# Fitting a minibinder to sporulation protein YyaC

How can a small helical protein cover exposed hydrophobic side chains when charged ones lie among them? This site on the bacterial sporulation protein YyaC poses that problem: greasy surfaces gain from burial, while charges pay to give up water. All structures and effects on binding described here come from computer prediction, not from experiments.

Target sequence: MPVYYDSREFMTPDLIGSDISRILDKNIGATQKLVILCIGSDRSTGDCLGPLIGYKLAQLISPSDDVAVFGTLSHPVHAVNLLETINRIHRIYNDPFIIAIDASLGRRDHIGYITLGSGALRPGLGVKKKLPEVGDIHITGIVNLSGGVDTVILQTTRLATIMTLADAIASGLSKAIHSVTCQASCPLL

Starting binder, 85 residues: SRAEELLARIRNHPLLESMSSDERVVLYASLPKELRLPGSMKLLPRAAKRVKRAFERRGGDFEAFRRRMVEIGRKVLEAIRREDQ

Modelled complex:
């Protein structure tokens, strides 16, 4: 069901950007606000993917981009404040289109892969607390092996893996955001 | 590898700076066979096909668009070749 991308491949940001642009073209209404919700904390390499993407994305988008980003290194959106943040988004924006982003665990041969899927995700890598589902579409980065002890996974996740995932996702997202913003000014050719 | 290094130079070339992801996907799908890395190339045909369908739904001439992307790719490769001399 979800599409898988290898975060290490040079063309992955353009593939992601093109695929997200397709989804937005078909699904986002003219008056809907595009919201990027980056979920995670800055306390471990295993859970920092979301906030790191938010940090990178803030540097890549321009003032003319019509997008709101929630979840950065300075202001992370994590288990403690996720429900409050979701409520705040819906209070600020009448009908937001939300792309939810979080880290996930997977098979060894999927570490470093990005998933793009329709519908909500249930966030909270390594969190025992039940968290609300969120998002109209979701993006995950597969940061480590599933089935282990959560604390060990969070502490042993390689920073290099996280950085490669974050770079590809943030770059791909920024390309899709620019495409949506510039739709009327782009030539058909 | 040499192919990976060349692809990075193409991706970052000034002629591509203003191109959208859709334009880049179609351009990459048109590059010569020796630049078609196994992993990256397997996703490009389907992505380019989605771009084609979207382009034609809007009434565009996709074949003219594709030919322009092929020509830009050729110009970039030629420019890189000249720099290496």
């Amino acid at each position: 069901m979800p599409v898988y991308y290898d975060s290490r491949e040079f063309m992955t940001p353009d593939l992601i950007g093109s695929d997200i642009s397709r989804i937005l073209d078909k699904n986002i209404g003219a008056t809907q606000k595009l919201v990027i919700l980056c979920i995670g904390s800055d306390r471990s390499t295993g859970d920092c993917l979301g906030p790191l993407i938010g940090y990178k994305l803030a540097q890549l988008i321009s003032p003319s981009d019509d997008v709101a980003v929630f979840g950065t290194l300075s202001h992370p959106v994590h288990a403690v404040n996720l429900l409050e943040t979701i409520n705040r988004i819906h209070r600020i924006y009448n009908d937001p289109f939300i792309i939810a982003i979080d880290a996930s665990l997977g098979r060894r041969d999927h570490i470093g892969y990005i998933t793009l899927g329709s519908g909500a995700l249930r966030p909270g890598l390594g969190v025992k607390k039940k968290l609300p589902e969120v998002g109209d579409i979701h993006i995950t980065g597969i940061v480590n092996l599933s089935g282990g002890v959560d604390t060990v996974i969070l502490q042993t996740t390689r920073l290099a893996t996280i950085m490669t995932l974050a770079d590809a996702i943030a770059s791909g997202l920024s390309k899709a955001i620019h495409s949506v913003t510039c739709q009327a000014s782009c030539p058909l050719l | 590898s040499r192919a990976e290094e060349l692809l990075a130079r193409i991706r970052n070339h000034p002629l591509l700076e203003s191109m959208s992801s859709d334009e880049r996907v179609v351009l990459y799908a048109s590059l010569p066979k020796e630049l078609r890395l196994p992993g990256s190339m397997k996703l490009l045909p389907r992505a380019a096909k989605r771009v084609k369908r979207a382009f034609e739904r809007r009434g565009g001439d996709f074949e003219a668009f594709r030919r322009r992307m092929v020509e830009i790719g050729r110009k970039v490769l030629e420019a890189i070749r000249r720099e290496d001399q």

Every edit is to the binder. Each design is made from and compared with the baseline, the best design so far, and its edits carry forward only if it improves on it.

## Helices 2 and 3

What does p.Ser21Asp do in helix 2? The calculation strongly disfavors it. Binder Ser21 nestles against target Asp14, Gly17 and Ser18, whereas the aspartate design cannot be placed reliably. A larger, negative group beside target Asp14 may be both crowded and repelled.

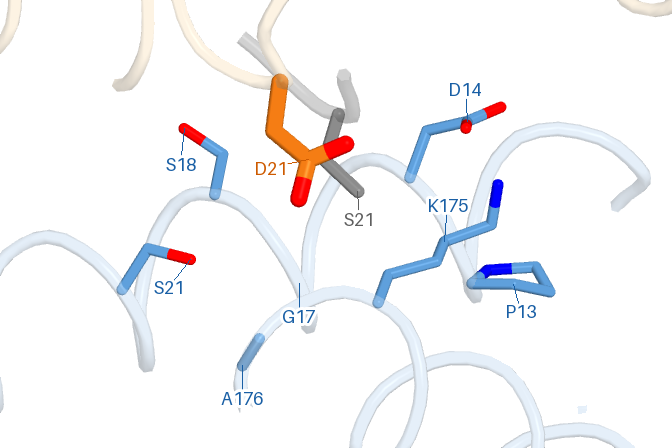
The p.Ser21Asp edit near target Asp14, Gly17 and Ser18, with the old side chain gray, the new one orange and target residues blue. Only one of the repeated predictions is pictured each time, with dashes for its possible hydrogen bonds; the description keeps to bonds found in a majority of the models.

How does p.Leu44Phe fare in helix 3? Binding becomes far less likely, by the model. Leucine rests on target Met11, but phenylalanine leaves the binder's position uncertain. Both are hydrophobic, so the rigid ring's shape is the suspected problem.

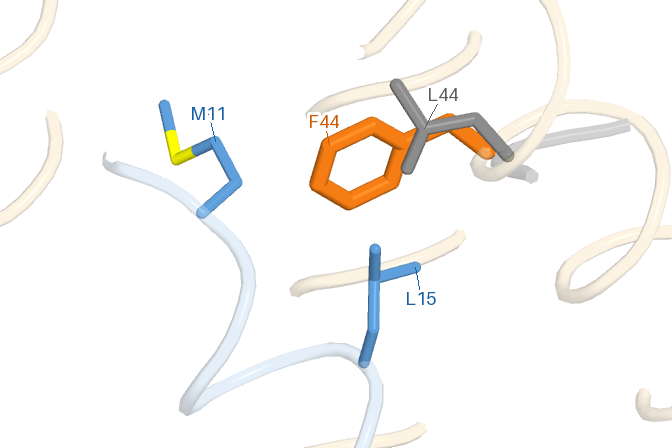
The p.Leu44Phe edit with target Met11 and Leu15.

What about p.Arg50Asn, further along that helix? It is favored by the calculation and joins the baseline. Arginine forms a salt bridge with target Asp19; asparagine instead lies against target Arg22. Removing a positive charge near that arginine may be worth more than the bridge.

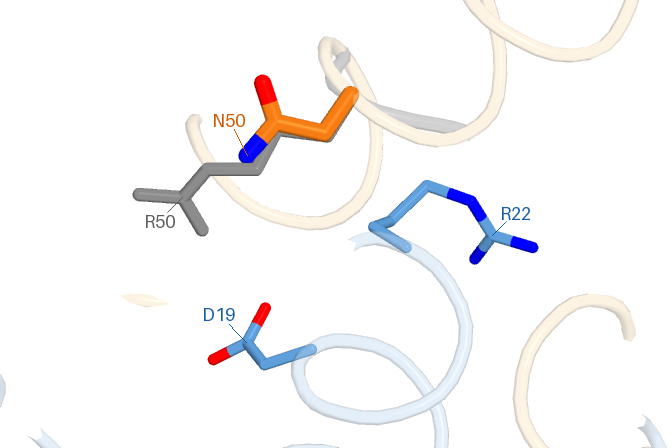
The p.Arg50Asn edit with target Asp19 and Arg22.

## Helix 1, helix 2 and the loop

What follows from p.Glu4Arg in helix 1? The design is more likely to bind, by the model, and becomes the baseline. Glutamate has no lasting target contact, while arginine grazes target Phe10, which binder Tyr28 stops touching. These contacts explain little, though a positive charge may suit nearby target Glu9.

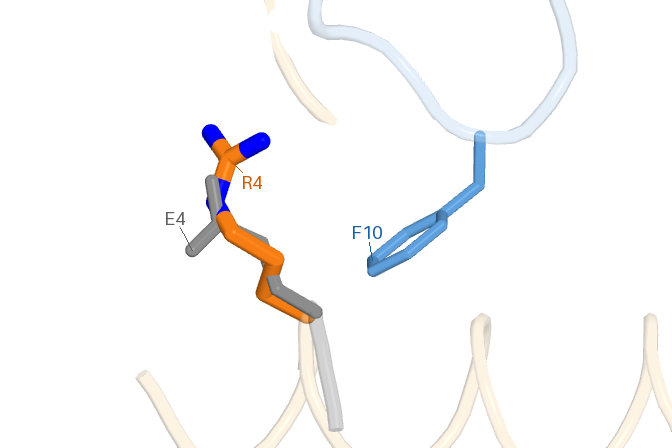
The p.Glu4Arg edit with target Phe10.

What happens with p.Ser21Gly? It is heavily disfavored by the calculation. Serine's close fit gives way to faint contact with target Asp14, Ser18 and Lys175. Taken with the aspartate result, this suggests a need for a small, neutral side chain; glycine may also loosen the helix.

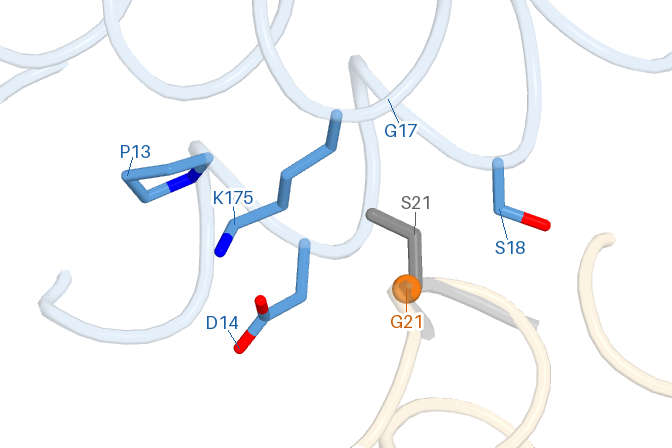
The p.Ser21Gly edit with target Asp14, Gly17, Ser18 and Lys175.

How do p.Leu37Ser and p.Pro45Ala fare together? The calculation favors the pair, and both carry forward. In the loop, serine brushes target Glu9, where leucine has no steady partner. Neither residue at binder position 45 holds a target contact, although replacing proline could steady helix 3. Neither edit can be credited alone.

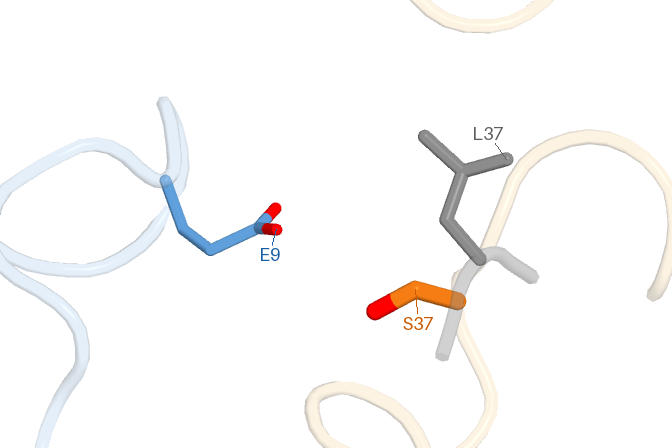
The p.Leu37Ser edit with target Glu9.

What does p.Val25Ile change in helix 2? The model makes binding less likely. Both side chains lie against target Asp14 and Leu15. Binder Phe65 now reaches target Leu189, but binder Leu44 loses target Leu15, so the extra carbon may nudge an already snug fit.

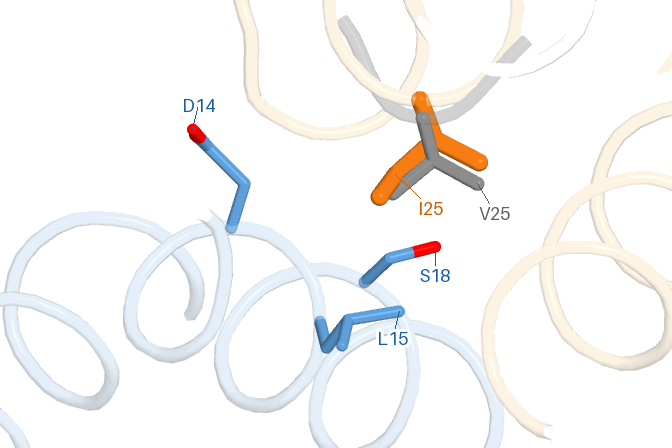
The p.Val25Ile edit with target Asp14, Leu15 and Ser18.

## Helix 3 and the target's N-terminal segment

What comes of p.Arg46Leu with p.Arg68Lys? The pair is disfavored by the calculation. In helix 3, arginine reaches target Val3 and the shorter leucine does not. Binder position 68, in helix 4, keeps clear of the target either way. The lost contact is a plausible cause, but it is not isolated.

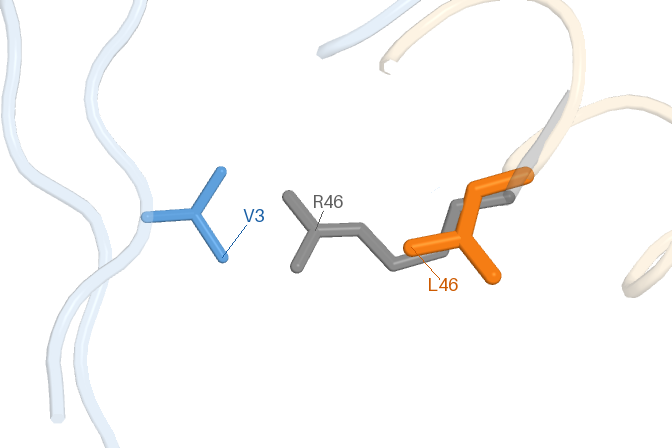
The p.Arg46Leu edit with target Val3.

And p.Leu7Lys with p.Val51Ala? Predicted binding is about the same, so the baseline stays. Position 7 in helix 1 trades target Met11 for Phe10, which binder Tyr28 also regains. In helix 3, valine skims target Ser18 and Arg22, and alanine only Arg22. Lysine's long hydrocarbon stem may partly substitute for leucine.

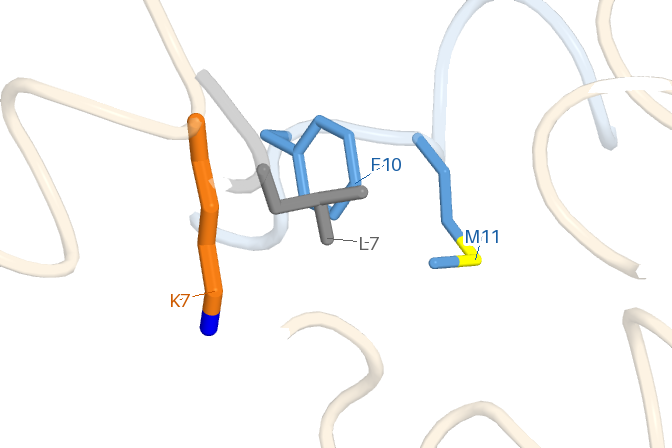
The p.Leu7Lys edit with target Phe10 and Met11.

How is p.Leu43Phe received in helix 3? It is less likely to bind, by the model. Leucine sits on target Leu15, whereas the ring meets target Tyr4, Tyr5 and Asp6. New contacts appear elsewhere, including a hydrogen bond from binder Arg46 to the target Tyr4 backbone. Yet binder Leu7, Leu44 and Asn50 lose target Met11, Leu15 and Arg22, respectively, suggesting a shift away from the target helix.

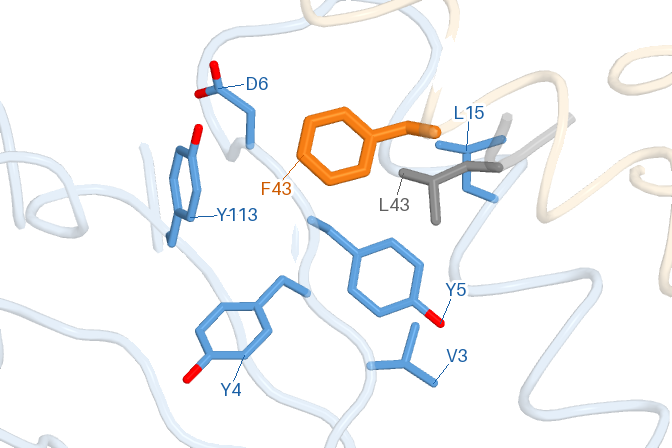
The p.Leu43Phe edit with target Tyr4, Tyr5, Asp6 and Leu15.

What is the effect of p.Ser37Asp in the loop? The calculation disfavors it. Serine lightly touches target Glu9, while aspartate brings a negative charge close to it. Repulsion is the likely reason.

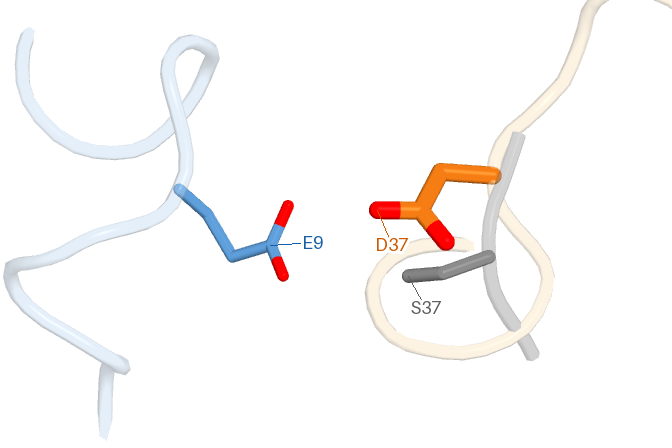
The p.Ser37Asp edit with target Glu9.

## Polar contacts along helices 1 and 2

Where does p.Asp22Tyr in helix 2 lead? To a design far less likely to bind, by the model. Aspartate hydrogen-bonds to target Ser18 and pairs with the charge of target Arg22. Tyrosine leans on target Ser18 and Ser21 and bonds to the Arg22 backbone, but offers no countercharge. Binder Ser21 also loses its hydrogen bond to target Asp14. The ring apparently cannot replace this polar network.

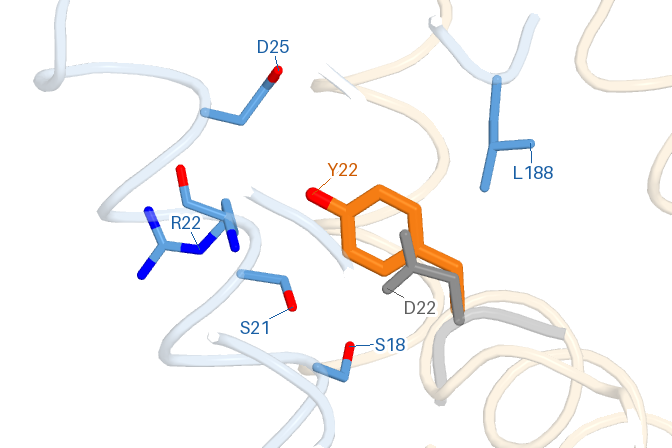
The p.Asp22Tyr edit with target Ser18, Ser21 and Arg22.

How does the model judge p.Arg11His with p.Arg24Tyr? Binding is less likely. Histidine in helix 1 still touches target Phe10 but lacks arginine's hydrogen bond to its backbone. Tyrosine in helix 2 stays against target Asp14 and removes a like charge near target Lys175. However, binder Tyr28 loses its hydrogen bond to target Asp14, and binder Leu7 and Val25 lose packing. Either edit could be responsible.

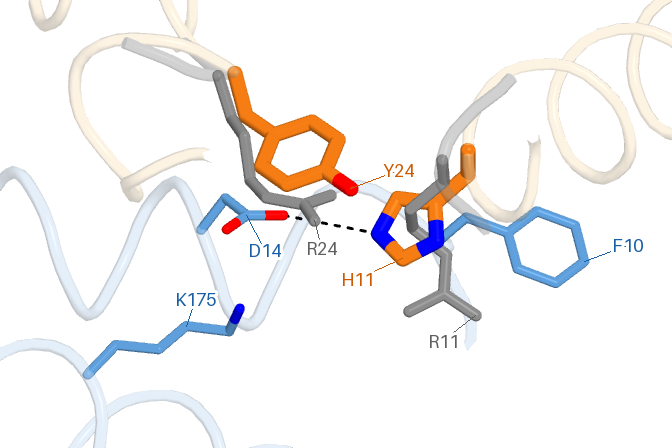
The p.Arg11His and p.Arg24Tyr edits with target Phe10, Asp14 and Lys175.

What results from p.Tyr28Phe plus p.Ala47Leu? The calculation strongly disfavors them. Lacking a hydroxyl, the helix 2 ring keeps target Met11 and adds Phe10 but cannot hydrogen-bond to Asp14. Leucine in helix 3 presses on target Leu15 and Asp19, which alanine only grazes. Binder Arg24 gains a salt bridge to target Asp14, but binder Ser21 loses its bond there, and binder Leu7 and Val25 lose hydrophobic contacts. The missing hydroxyl, the added bulk or both may matter.

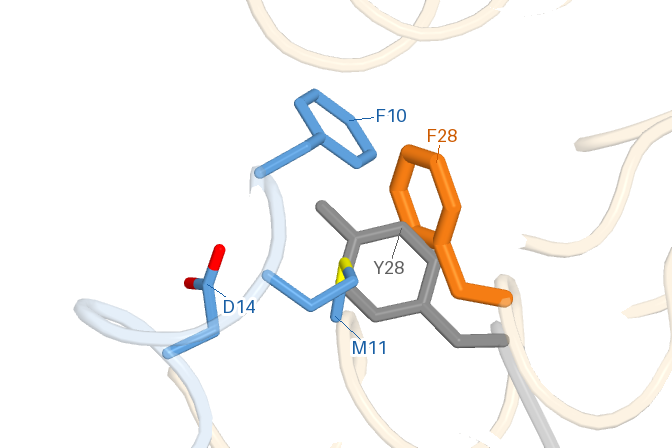
The p.Tyr28Phe edit with target Phe10, Met11 and Asp14.

What does p.Leu7Asp bring to helix 1? A design less likely to bind, by the model. Leucine covers target Met11, while aspartate hardly reaches Phe10. Binder Arg11 loses its hydrogen bond to the target backbone, and binder Val25 leaves target Leu15. Unlike lysine, aspartate has little hydrocarbon to offer, which may explain the cost.

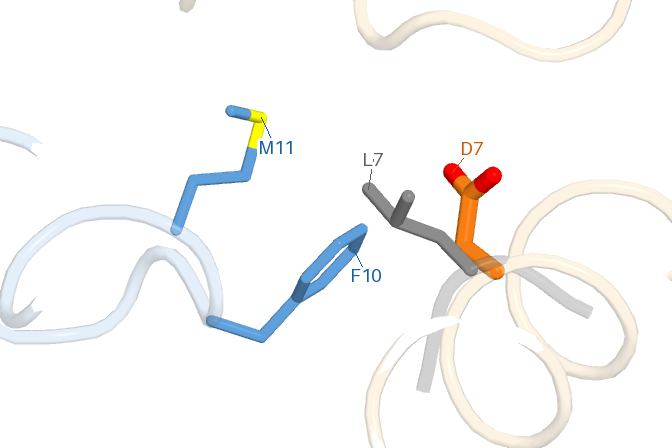
The p.Leu7Asp edit with target Phe10 and Met11.

## The flanks of helices 3 and 1

How do p.Arg46Phe and p.Arg58Tyr perform in helix 3? They are sharply disfavored by the calculation. Phenylalanine gives up target Val3, tyrosine reduces packing on target Leu188 to a light touch, and binder Asn50 loses target Arg22. Arginine's reach or charge may matter at either position.

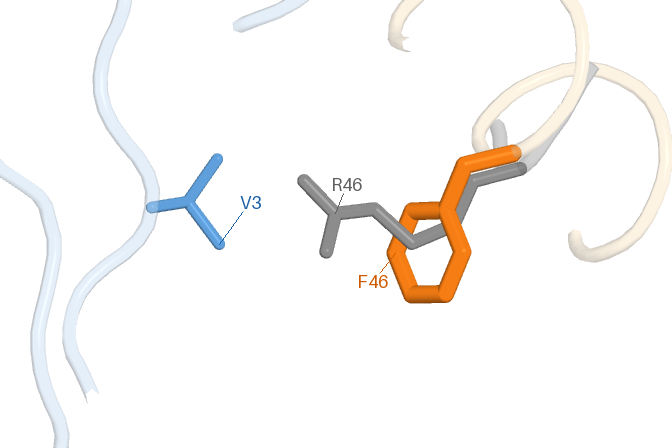
The p.Arg46Phe edit with target Val3.

What happens with p.Arg11Ile in helix 1? The model rates binding more likely, and the edit enters the baseline. Isoleucine forfeits the hydrogen bond to the target Phe10 backbone but packs against both Phe10 and Met11. Binder Arg36 also reaches target Met11, and binder Arg24 forms a salt bridge with target Asp14. Covering this greasy patch seems to repay the lost bond, something histidine does not achieve in its paired design.

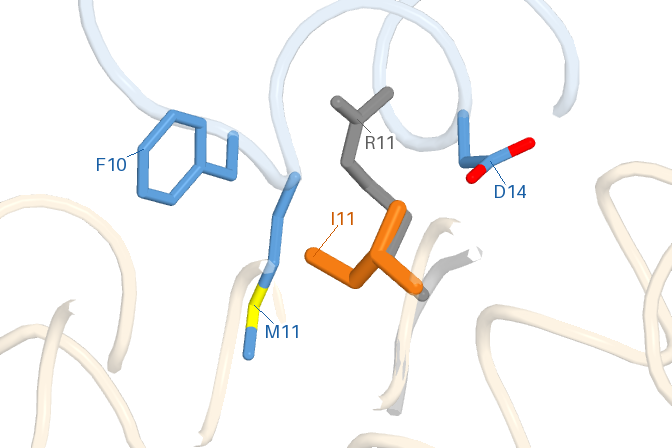
The p.Arg11Ile edit with target Phe10, Met11 and Asp14.

What about p.Leu15Ala with p.Asn50Asp? The calculation is essentially indifferent, and neither edit is kept. Binder loop position 15 has no steady target contact in either form. At binder position 50, packing on target Arg22 gives way to a like charge near target Asp19. Binder Arg46 gains a salt bridge to that aspartate, perhaps compensating, while binder Leu44 loses target Leu15.

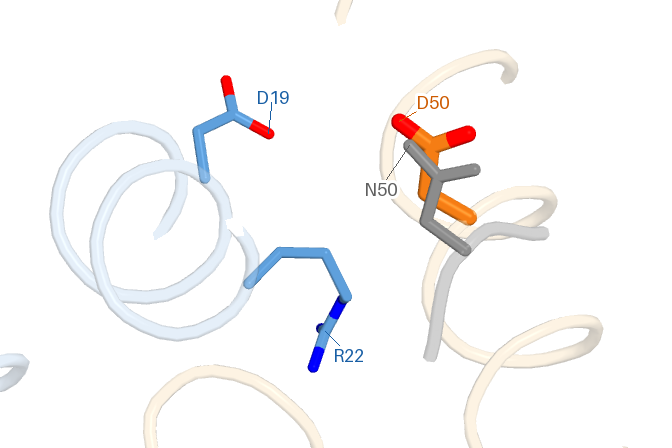
The p.Asn50Asp edit with target Asp19 and Arg22.

## What the target asks of a binder

The best design combines p.Glu4Arg, p.Arg11Ile, p.Leu37Ser, p.Pro45Ala and p.Arg50Asn. It has a confidently predicted interface and is far more likely to bind than the start, by the model.

Final binder: SRARELLARIINHPLLESMSSDERVVLYASLPKELRSPGSMKLLARAAKNVKRAFERRGGDFEAFRRRMVEIGRKVLEAIRREDQ

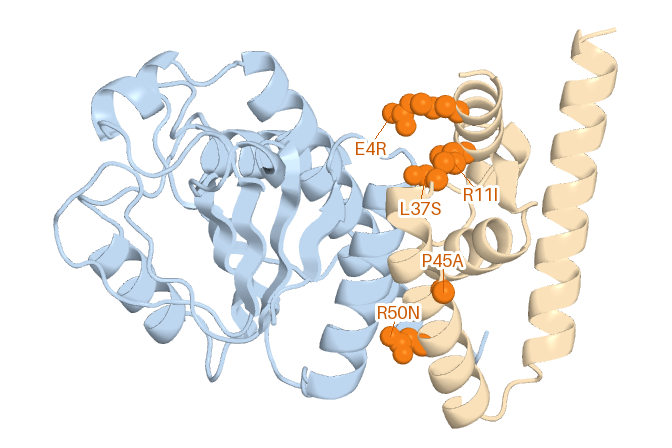
The whole final complex, with the target pale blue, the binder pale orange and side chains that differ from the start as orange spheres.

The predictions favor aliphatic side chains over target Phe10, Met11 and Leu15, supplied by binder Leu7, Ile11, Val25, Leu43 and Leu44. Fit matters: enlarging binder position 25, 43 or 44 is disfavored.

They also favor a closely matched polar face. Binder Ser21 and Tyr28 hydrogen-bond to target Asp14, Arg24 offsets its charge, and binder Asp22 engages target Ser18 and Arg22. The strongest single-edit evidence here supports serine at binder position 21 and aspartate at 22.

At the edges, binder Arg4 and Ser37 meet target Glu9 in the final model, and neutral Asn50 is preferred to arginine. Binder Arg46 and Arg58, the latter reaching target Asp25 and Leu188, look worth keeping, though they change only in paired edits. The predictions argue against aspartate at binder positions 7, 21 and 37, glycine at 21, and aromatic rings at 22, 43 and 44.